# Side-chain swaps in an antibody against the ARF11 PB1 domain

The target is the PB1 domain of auxin response factor 11 (ARF11), a transcription factor from Arabidopsis thaliana. The site is mostly strand surface, bordered by loops, with charged side chains scattered among hydrophobic ones.

Target sequence: RSRIKVQMQGTAVGRAVDLTLLRSYDELIKELEKMFEIEGELSPKDKWAIVFTDDEGDRMLVGDDPWNEFCKMAKKLFIYPSDE

Starting antibody Fv: VH: EVQLVESGGGLVQPGGSLRLSCAASGFTFRVASMNWVRQAPGKGLEWVGEIDGIPGRVTTHYAESVKGRFTISRDDSKNSLYLQMNSLKTEDTAVYYCARQTHDILDGEFLPLGFSPWGQGTTVTVSS VL: DIVMTQTPLSLSVTPGQPASISCKSSQSLVNSYGFTFLNWVLQKPGQSPQRLIYEASNRSSGVPDRFSGSGSGTDFTLKISRVEAEDVGVYYCMQTRQNTTFGQGTKLEIK

Co-folded model of the target and the binder:
């Protein structure tokens, strides 16, 4: 799946990202920060965290897998506050 | 391959204690929501409790029948889920399963899609 | 707690014939967004439970299309269009809207 839905906690509007247009996690992070107007807040400030779900509903962390494997698995992304 | 393997079951007297373990592999345990479910001999499934793994927010919930006696915990560094059972009663005799809750993301929240996978179970017998 | 009531509790079916299992909840399992917190679980003889149907009507991976789930609100049905020998076991409905609860189970046997 090349286009995946992205939602951020606290926003009503979901977005979509075309993973075929990106080459790395760094590019994904930069695109998400621009998309949600949170530049620098995913990295390096780490104000937000990202999880994703695959087609079976498994929650996983962005960055744990090789980029190409992530692109095969990811169905939806969710951005949420890092703090406790 | 996603796997859950329970262990620690055995024979224990009423009033005793026992600690069950569930070893997880093949998925990102530290963000997984985990559950214990039991099945008494010849009976149906009974949910025991849950522990959510979302970083910074670890919460537990228990069935009324075990509240105050059982404690669910996790060690994310060992990919392990635990069930501490105290003040055991004969009605706690059962096969105990661990299971992973799966989720969808919709309208800014996680929504539960049921348990997949389930472990193979470990047997607890409480008998005098 | 949300009480889940299954009928029948036991079902004996000739191979190739249909089967239907009812599940009723004491409270609605549908939220304001239309998400349905109802699942079906199958436990085959000597095996661990396995998810069969999620969100009332979606088949889990590997589940044959002869299984179908339907219903809304508080009334749900699992149907098997043509029962096969491998379908024997105990079927549970299960809700995840609140602390998880299961129906009593329906034992399916081959006649």
């Amino acid at each position: 799946r090349s286009r995946i839905k992205v939602q951020m906690q606290g926003t009503a509007v979901g977005r979509a990202v075309d993973l075929t247009l990106l080459r790395s996690y760094d590019e994904l992070i930069k695109e998400l920060e621009k998309m949600f107007e949170i530049e620098g807040e995913l990295s390096p400030k780490d104000k937000w965290a990202i999880v994703f779900t695959d087609d079976e509903g498994d929650r996983m962390l962005v960055g744990d897998d090789p980029w190409n494997e992530f692109c095969k698995m990811a169905k939806k992304l969710f951005i949420y506050p890092s703090d406790e | 391959e996603v796997q859950l393997v329970e262990s620690g079951g055995g024979l224990v007297q009423p009033g005793g204690s026992l600690r069950l373990s569930c070893a997880a592999s093949g998925f990102t345990f530290r963000v997984a929501s985990m559950n214990w479910v039991r099945q008494a001999p010849g009976k149906g499934l009974e949910w025991v409790g849950e522990i959510d793994g979302i970083p910074g927010r670890v919460t537990t919930h228990y069935a009324e029948s075990v509240k105050g006696r059982f404690t669910i915990s996790r060690d994310d560094s060992k990919n392990s889920l635990y069930l501490q059972m105290n003040s055991l009663k004969t009605e706690d005799t059962a096969v105990y399963y661990c299971a992973r809750q799966t989720h969808d993301i919709l309208d800014g929240e996680f929504l539960p899609l049921g348990f997949s996978p389930w472990g193979q179970g470990t047997t607890v017998t409480v008998s005098s | 707690d949300i009480v889940m009531t299954q009928t029948p509790l036991s079902l004996s079916v000739t191979p190739g014939q249909p089967a239907s299992i009812s599940c009723k909840s004491s409270q609605s399992l549908v939220n304001s967004y239309g998400f349905t917190f109802l699942n079906w679980v199958l436990q085959k003889p000597g095996q661990s439970p396995q998810r069969l149907i999620y969100e009332a009507s979606n088949r889990s991976s590997g589940v044959p299309d002869r299984f179908s789930g339907s219903g809304s609100g508080t009334d749900f049905t699992l149907k098997i269009s043509r029962v096969e020998a491998e379908d024997v076991g105990v079927y549970y409905c299960m809700q995840t809207r609140q602390n998880t609860t299961f129906g009593q189970g329906t034992k399916l046997e081959i006649k």

Every structure and binding change here is a model's prediction, not a measurement. HC and LC denote the antibody's heavy and light chains, each numbered sequentially rather than by an antibody scheme.

The starting contacts come from the HC rather than the LC. CDR-H1 lies along target Arg59, Met60 and Leu61, CDR-H2 meets target Arg59 and Tyr80, and CDR-H3 reaches from target Gly57 across to Lys76, Phe78 and Gln7. Each variant is built on and compared with the parent, the best design up to that point.

## HC Asp107→Arg

Once HC Asp107→Arg is made, the antibody is predicted to grip the target about as tightly as the parent does. Either residue hydrogen-bonds to target Gln7 through its own backbone, which may be why reversing the charge matters so little. Arginine also rests against target Ala12, without evident benefit, so the parent stays.

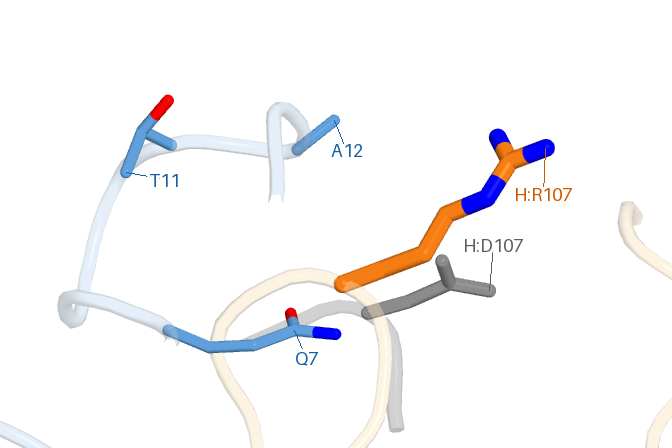
HC Asp107→Arg, with the old side chain in gray, the new one in orange, and target Gln7, Thr11 and Ala12 in blue. Only one of the repeated predictions is pictured each time, with dashes for its possible hydrogen bonds; the description keeps to bonds found in a majority of the models.

## HC Ile105→Leu/Gly108→Asn

According to the prediction, the HC Ile105→Leu/Gly108→Asn variant binds worse than the parent. In the parent, HC Ile105 nestles among target Gln7, Thr53, Lys76 and Phe78, while the HC Gly108 backbone bonds to Gln7. The variant cannot be placed reliably, so its contacts are unknown. Either swap could be responsible, and both are dropped.

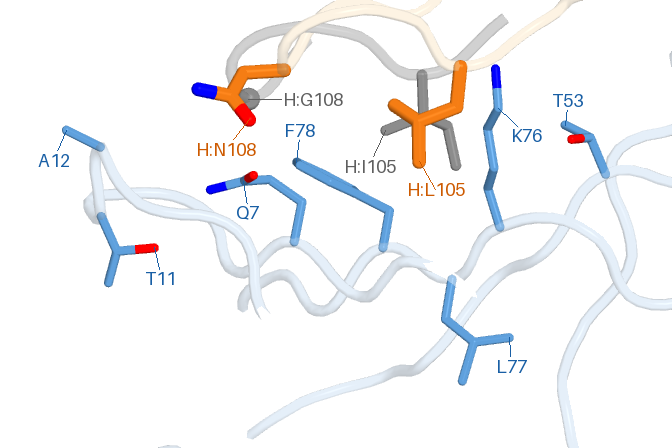
HC Ile105→Leu/Gly108→Asn, with target Gln7, Ala12, Thr53, Lys76 and Phe78.

## HC Val31→Glu/Ser33→Asp

Predicted binding with HC Val31→Glu/Ser33→Asp worsens. HC Val31 lies against target Arg59, Met60 and Leu61, whereas HC Ser33 only grazes Arg59. Acids near an arginine might seem attractive, but glutamate would put a charge against a largely greasy patch. That remains a guess, since the swaps come together and the variant's position on the target is uncertain. Neither is kept.

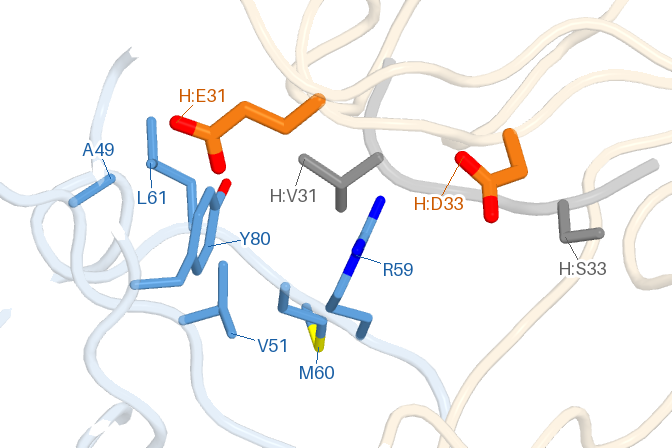
HC Val31→Glu/Ser33→Asp, with target Val51, Arg59, Met60, Leu61 and Tyr80.

## HC Thr102→Leu

The takeaway for HC Thr102→Leu is that computed binding improves. Both residues sit against target Gly57, so the contacts alone do not explain the gain. Glycine leaves the backbone there exposed, and a longer, nonpolar side chain may cover it better than threonine can. This variant becomes the parent.

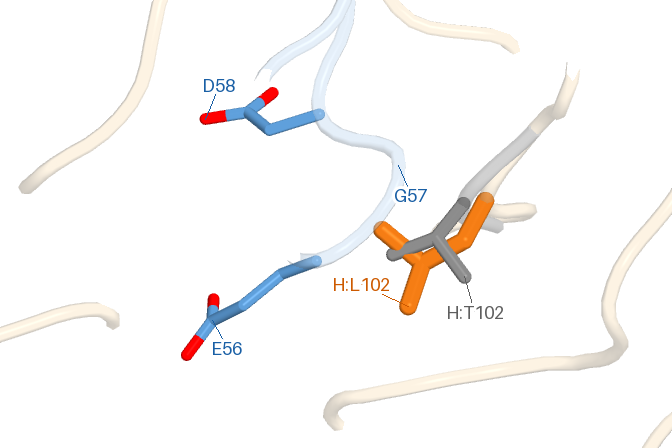
HC Thr102→Leu beside target Glu56, Gly57 and Asp58.

## HC Asp104→Asn

The HC Asp104→Asn variant shows sharply reduced binding in the model. Aspartate forms a salt bridge with target Lys76, whereas asparagine merely brushes that lysine and target Thr53. Because the swap removes the charge while nearly preserving the shape, it points strongly to the salt bridge as an anchor. Aspartate stays.

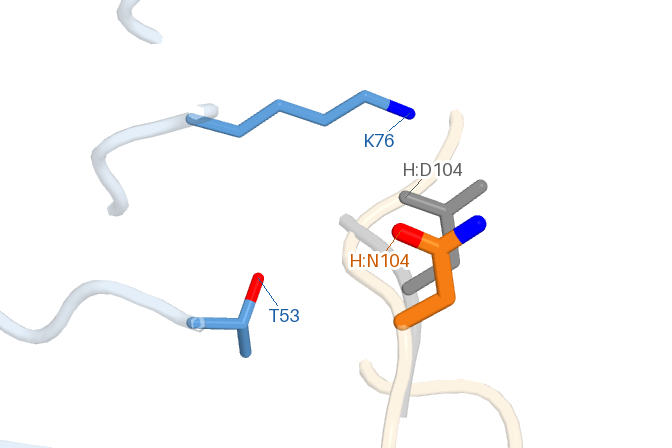
HC Asp104→Asn beside target Thr53 and Lys76.

## HC Arg30→Tyr

With HC Arg30→Tyr in place, the antibody is expected to hold the target more loosely than the parent does. Tyrosine preserves the packing against target Leu61, but the salt bridge to target Asp64 becomes a hydrogen bond. A neutral hydroxyl is probably a poorer partner for that carboxylate, and arginine is retained.

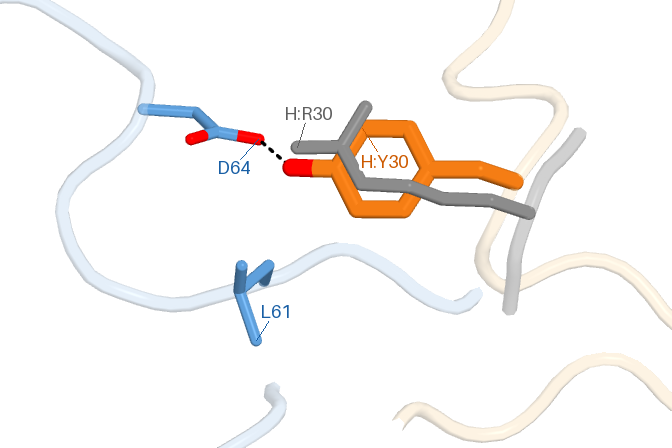
HC Arg30→Tyr with target Leu61 and Asp64.

## HC Thr28→Val/Gly108→Tyr

The prediction has HC Thr28→Val/Gly108→Tyr binding worse than the parent. Valine meets target Met60 as threonine does. Tyrosine keeps the backbone bond to target Gln7, leans on Gln7 and Ala12, and hydrogen-bonds to the target backbone at Ala12, Val13 and Gly14. Meanwhile HC Asp107 loses its bond to Gln7.

Making room for the ring may distort the loop at a cost the added contacts cannot repay, though the valine could also contribute. The parent is unchanged.

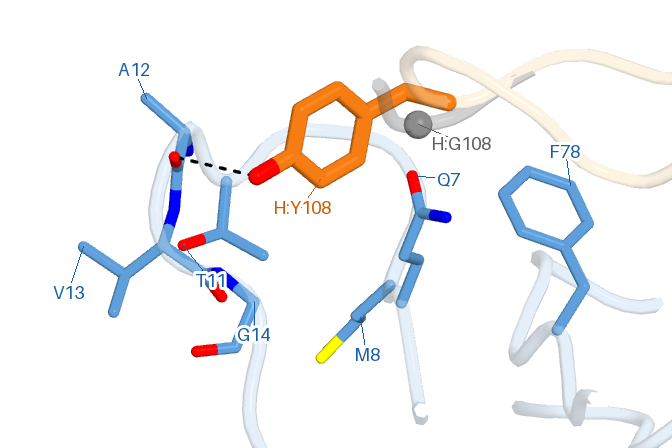
HC Gly108→Tyr with target Gln7, Ala12, Val13 and Gly14.

## HC Leu102→Phe

Modelled binding with HC Leu102→Phe weakens. The ring spreads beyond target Gly57 onto Glu56 and Asp58, where it may crowd acidic groups that prefer water. Taken with the threonine comparison, this suggests a spot suited to a medium-sized aliphatic side chain. Leucine stays.

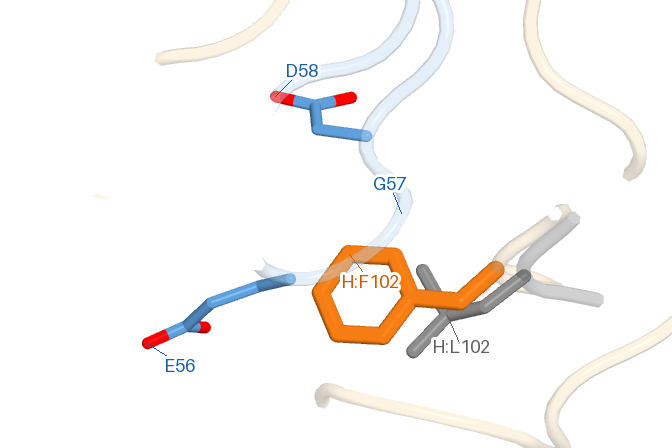
HC Leu102→Phe beside target Glu56, Gly57 and Asp58.

## HC Glu109→Val

For HC Glu109→Val, the upshot is that predicted binding deteriorates. Glutamate only skims target Gln7 and Phe78, and valine skims just Phe78, so little changes directly. However, HC His103 loses its packing against target Arg59, hinting that the branched valine shifts the CDR-H3 loop. The swap is dropped.

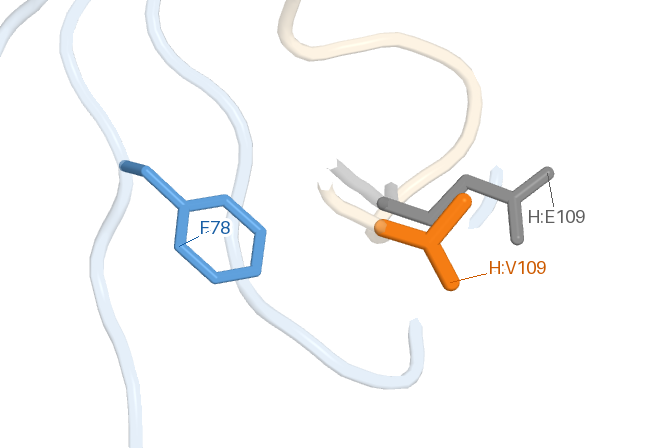
HC Glu109→Val near target Phe78.

## HC Ile105→His

The HC Ile105→His variant shows greatly reduced predicted binding. In this parent, isoleucine fits against target Thr53, Lys76, Leu77 and Phe78, with its backbone bonded to Lys76. There is no dependable placement for the histidine variant, but a flat, polar ring plausibly suits this hydrophobic seat poorly. Isoleucine remains.

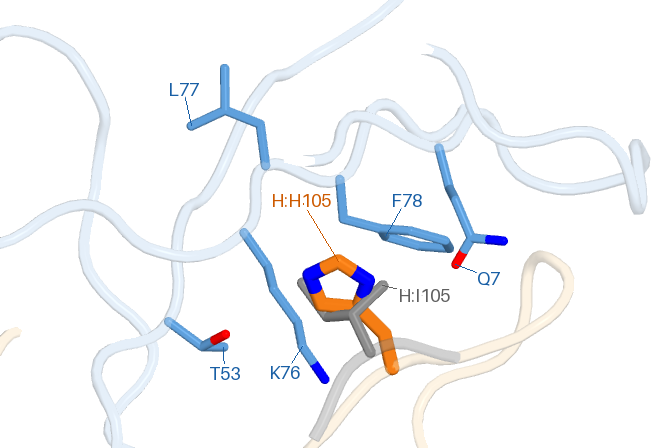
HC Ile105→His with target Gln7, Thr53, Lys76, Leu77 and Phe78.

## HC Gly53→Ser

Once HC Gly53→Ser is made, the antibody is predicted to grip more tightly than the parent does. Glycine hardly reaches target Arg59, whereas serine bonds to it through the backbone. Nearby, HC Pro55 gains packing against target Leu61 and a backbone hydrogen bond to target Tyr80, although HC His103 comes off Arg59.

Since the new contacts do not use the hydroxyl, serine may work by settling CDR-H2 into a favorable shape. It is carried forward.

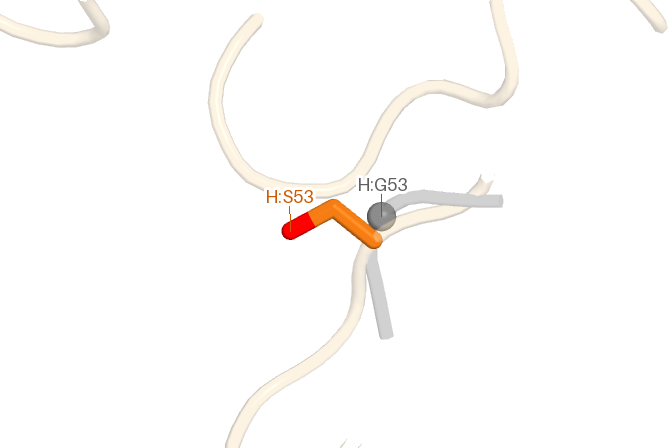
HC Gly53→Ser, with no target residue near enough to be drawn.

## HC Ile54→Leu/Leu106→Phe

According to the model, the HC Ile54→Leu/Leu106→Phe variant binds better than the parent. HC Leu54 keeps isoleucine's contacts with target Arg59 and Tyr80 and also reaches Val51. HC Phe106 only brushes target Gln7, much as leucine does, while neighboring HC Asp107 now rests on target Ala12.

Fuller hydrophobic packing by CDR-H2 and an adjustment of CDR-H3 are both plausible causes. The pair enters the parent together.

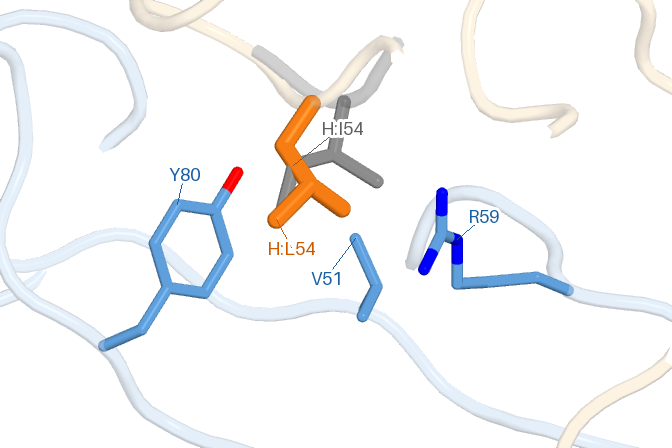
HC Ile54→Leu with target Val51, Arg59 and Tyr80.

## HC Phe27→Leu/Ile105→Leu

Computed binding with HC Phe27→Leu/Ile105→Leu worsens. HC position 27 loses a glancing contact with target Asp58. HC Leu105 keeps target Lys76 and Phe78 and picks up Leu77, but lets go of Gln7 and Thr53, and HC Asp107 leaves target Ala12. Isoleucine's branching may fit better, although leucine at 105 again comes with a second swap that could share the blame. Neither is kept.

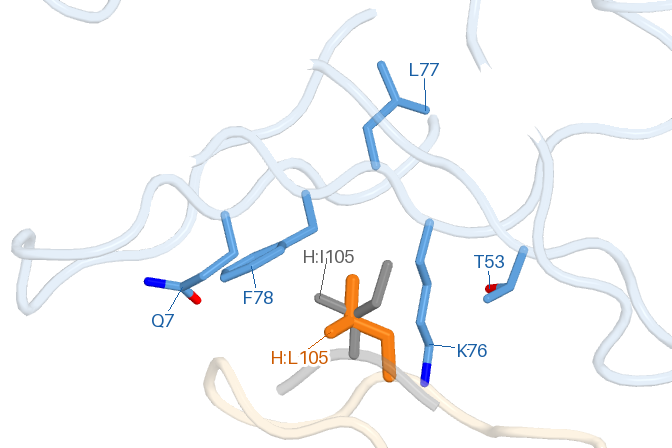
HC Ile105→Leu with target Gln7, Thr53, Lys76, Leu77 and Phe78.

## HC Ile105→Tyr

The takeaway for HC Ile105→Tyr is a steep fall in predicted binding. Like leucine, tyrosine keeps the backbone bond to target Lys76 and lies against Lys76, Leu77 and Phe78, giving up Gln7 and Thr53. HC Asp104 gains packing on Lys76, while HC Asp107 loses target Ala12. The seat appears to select for shape, with extra bulk no substitute, and isoleucine stays.

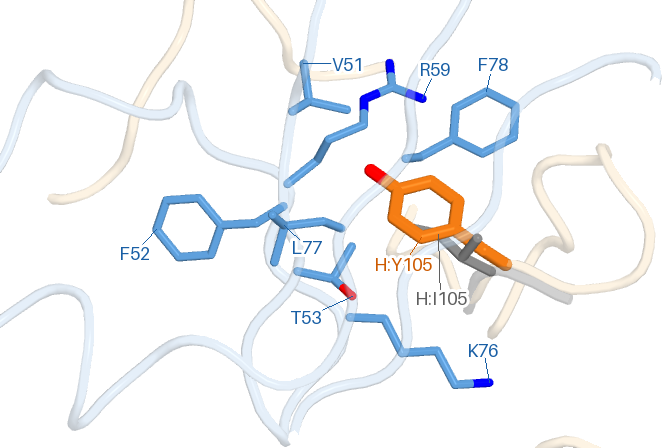
HC Ile105→Tyr with target Val51, Thr53, Lys76, Leu77 and Phe78.

## HC His103→Glu/Phe106→Leu

The HC His103→Glu/Phe106→Leu variant shows much weaker modelled binding. Glutamate keeps the backbone-to-backbone bond with target Gly57 and adds a salt bridge to target Arg59, but HC Ser53 loses its bond to that arginine. HC position 106 still just grazes target Gln7.

Arg59 already pairs with HC Asp52, so another acid may disturb an established arrangement. The return to leucine at 106 could also cost something, and both swaps are dropped.

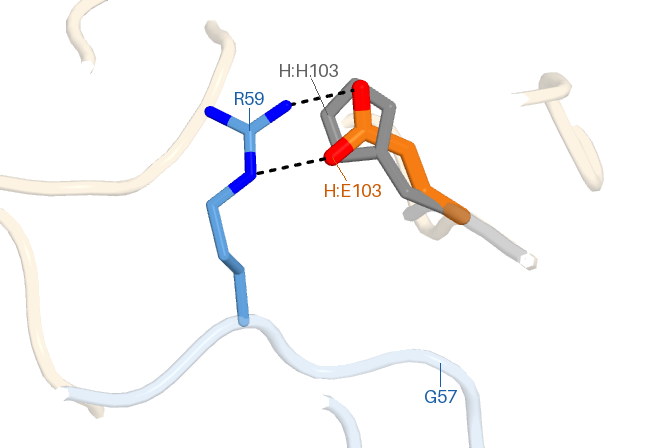
HC His103→Glu beside target Gly57 and Arg59.

## HC Gly56→Lys

After HC Gly56→Lys, the expected grip is looser than the parent's. Glycine lies at the fringe of target Asp83, and lysine makes only faint contact with Asp83 and Gln9, forming no salt bridge. The backbone bonds from HC Ser53 to target Arg59 and HC Pro55 to target Tyr80 disappear, as does HC Asp107's packing on target Ala12. Glycine probably permits a turn that lysine strains, and it is retained.

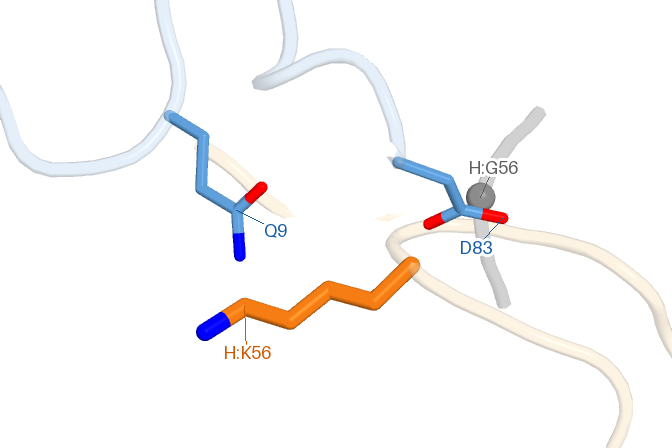
HC Gly56→Lys near target Gln9 and Asp83, with the old binder laid onto the new pose.

## HC His103→Phe/Asp107→Gly

By the prediction, HC His103→Phe/Asp107→Gly binds better than the parent. Phenylalanine preserves the backbone pairing with target Gly57 and adds packing against Arg59, whose flat, cationic end is a natural partner for an aromatic ring. Glycine keeps the backbone bond to target Gln7 but gives up Ala12. The gain could come from the ring, from a more pliable and less acidic loop, or from both. Both swaps are kept.

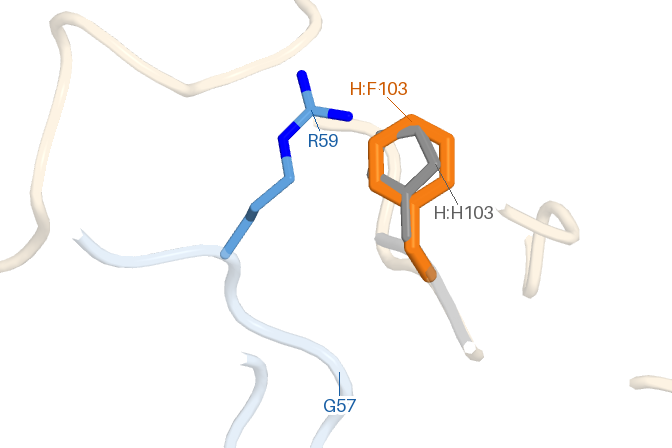
HC His103→Phe beside target Gly57 and Arg59.

## HC Gly53→Ser/Ile54→Leu/Thr102→Leu/His103→Phe/Leu106→Phe/Asp107→Gly

This combination, with the LC unchanged, ranks highest in the series. Its interface is modelled with confidence, and its predicted binding is far better than the starting design's.

Final sequence: VH: EVQLVESGGGLVQPGGSLRLSCAASGFTFRVASMNWVRQAPGKGLEWVGEIDSLPGRVTTHYAESVKGRFTISRDDSKNSLYLQMNSLKTEDTAVYYCARQLFDIFGGEFLPLGFSPWGQGTTVTVSS VL: DIVMTQTPLSLSVTPGQPASISCKSSQSLVNSYGFTFLNWVLQKPGQSPQRLIYEASNRSSGVPDRFSGSGSGTDFTLKISRVEAEDVGVYYCMQTRQNTTFGQGTKLEIK

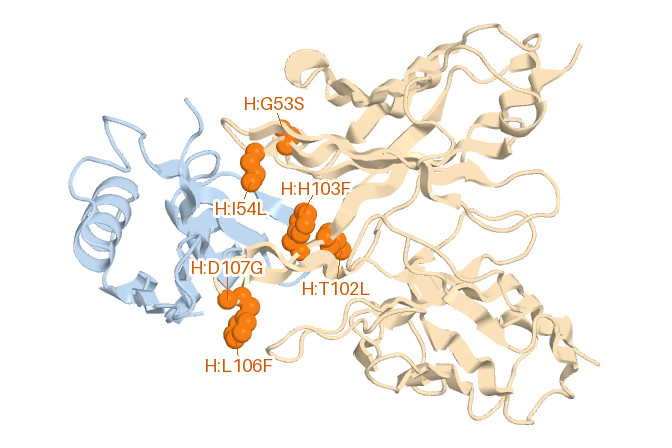
The whole final complex, with the target pale blue, the antibody pale orange, and side chains that differ from the start as orange spheres.

## What this target wants from a binder

The predictions favor a binder that surrounds target Arg59. HC Asp52 supplies the countercharge, the backbones of HC Val31 and Ser53 supply hydrogen bonds, and HC Val31, Leu54, Phe103 and Phe110 supply aliphatic and aromatic packing. Of these, only serine is tested alone, and the case for the others rests on contacts or paired swaps.

The clearest preferences lie around target Lys76: an acid at HC 104, and at HC 105 an isoleucine that spans target Thr53 and Phe78. The predictions also favor arginine at HC 30 facing target Asp64, and leucine at HC 102 over target Gly57. Glycine at HC 56, glutamate at HC 109 and, less certainly, glycine at HC 108 seem to support loop shapes that bring other residues into contact.

They disfavor neutralizing the salt bridges to target Lys76 or Asp64, placing rings at HC 102 or 105, and probably crowding more acids around target Arg59. Added contacts do not guarantee better predicted binding, particularly when they come at the expense of the loops' backbone hydrogen bonds.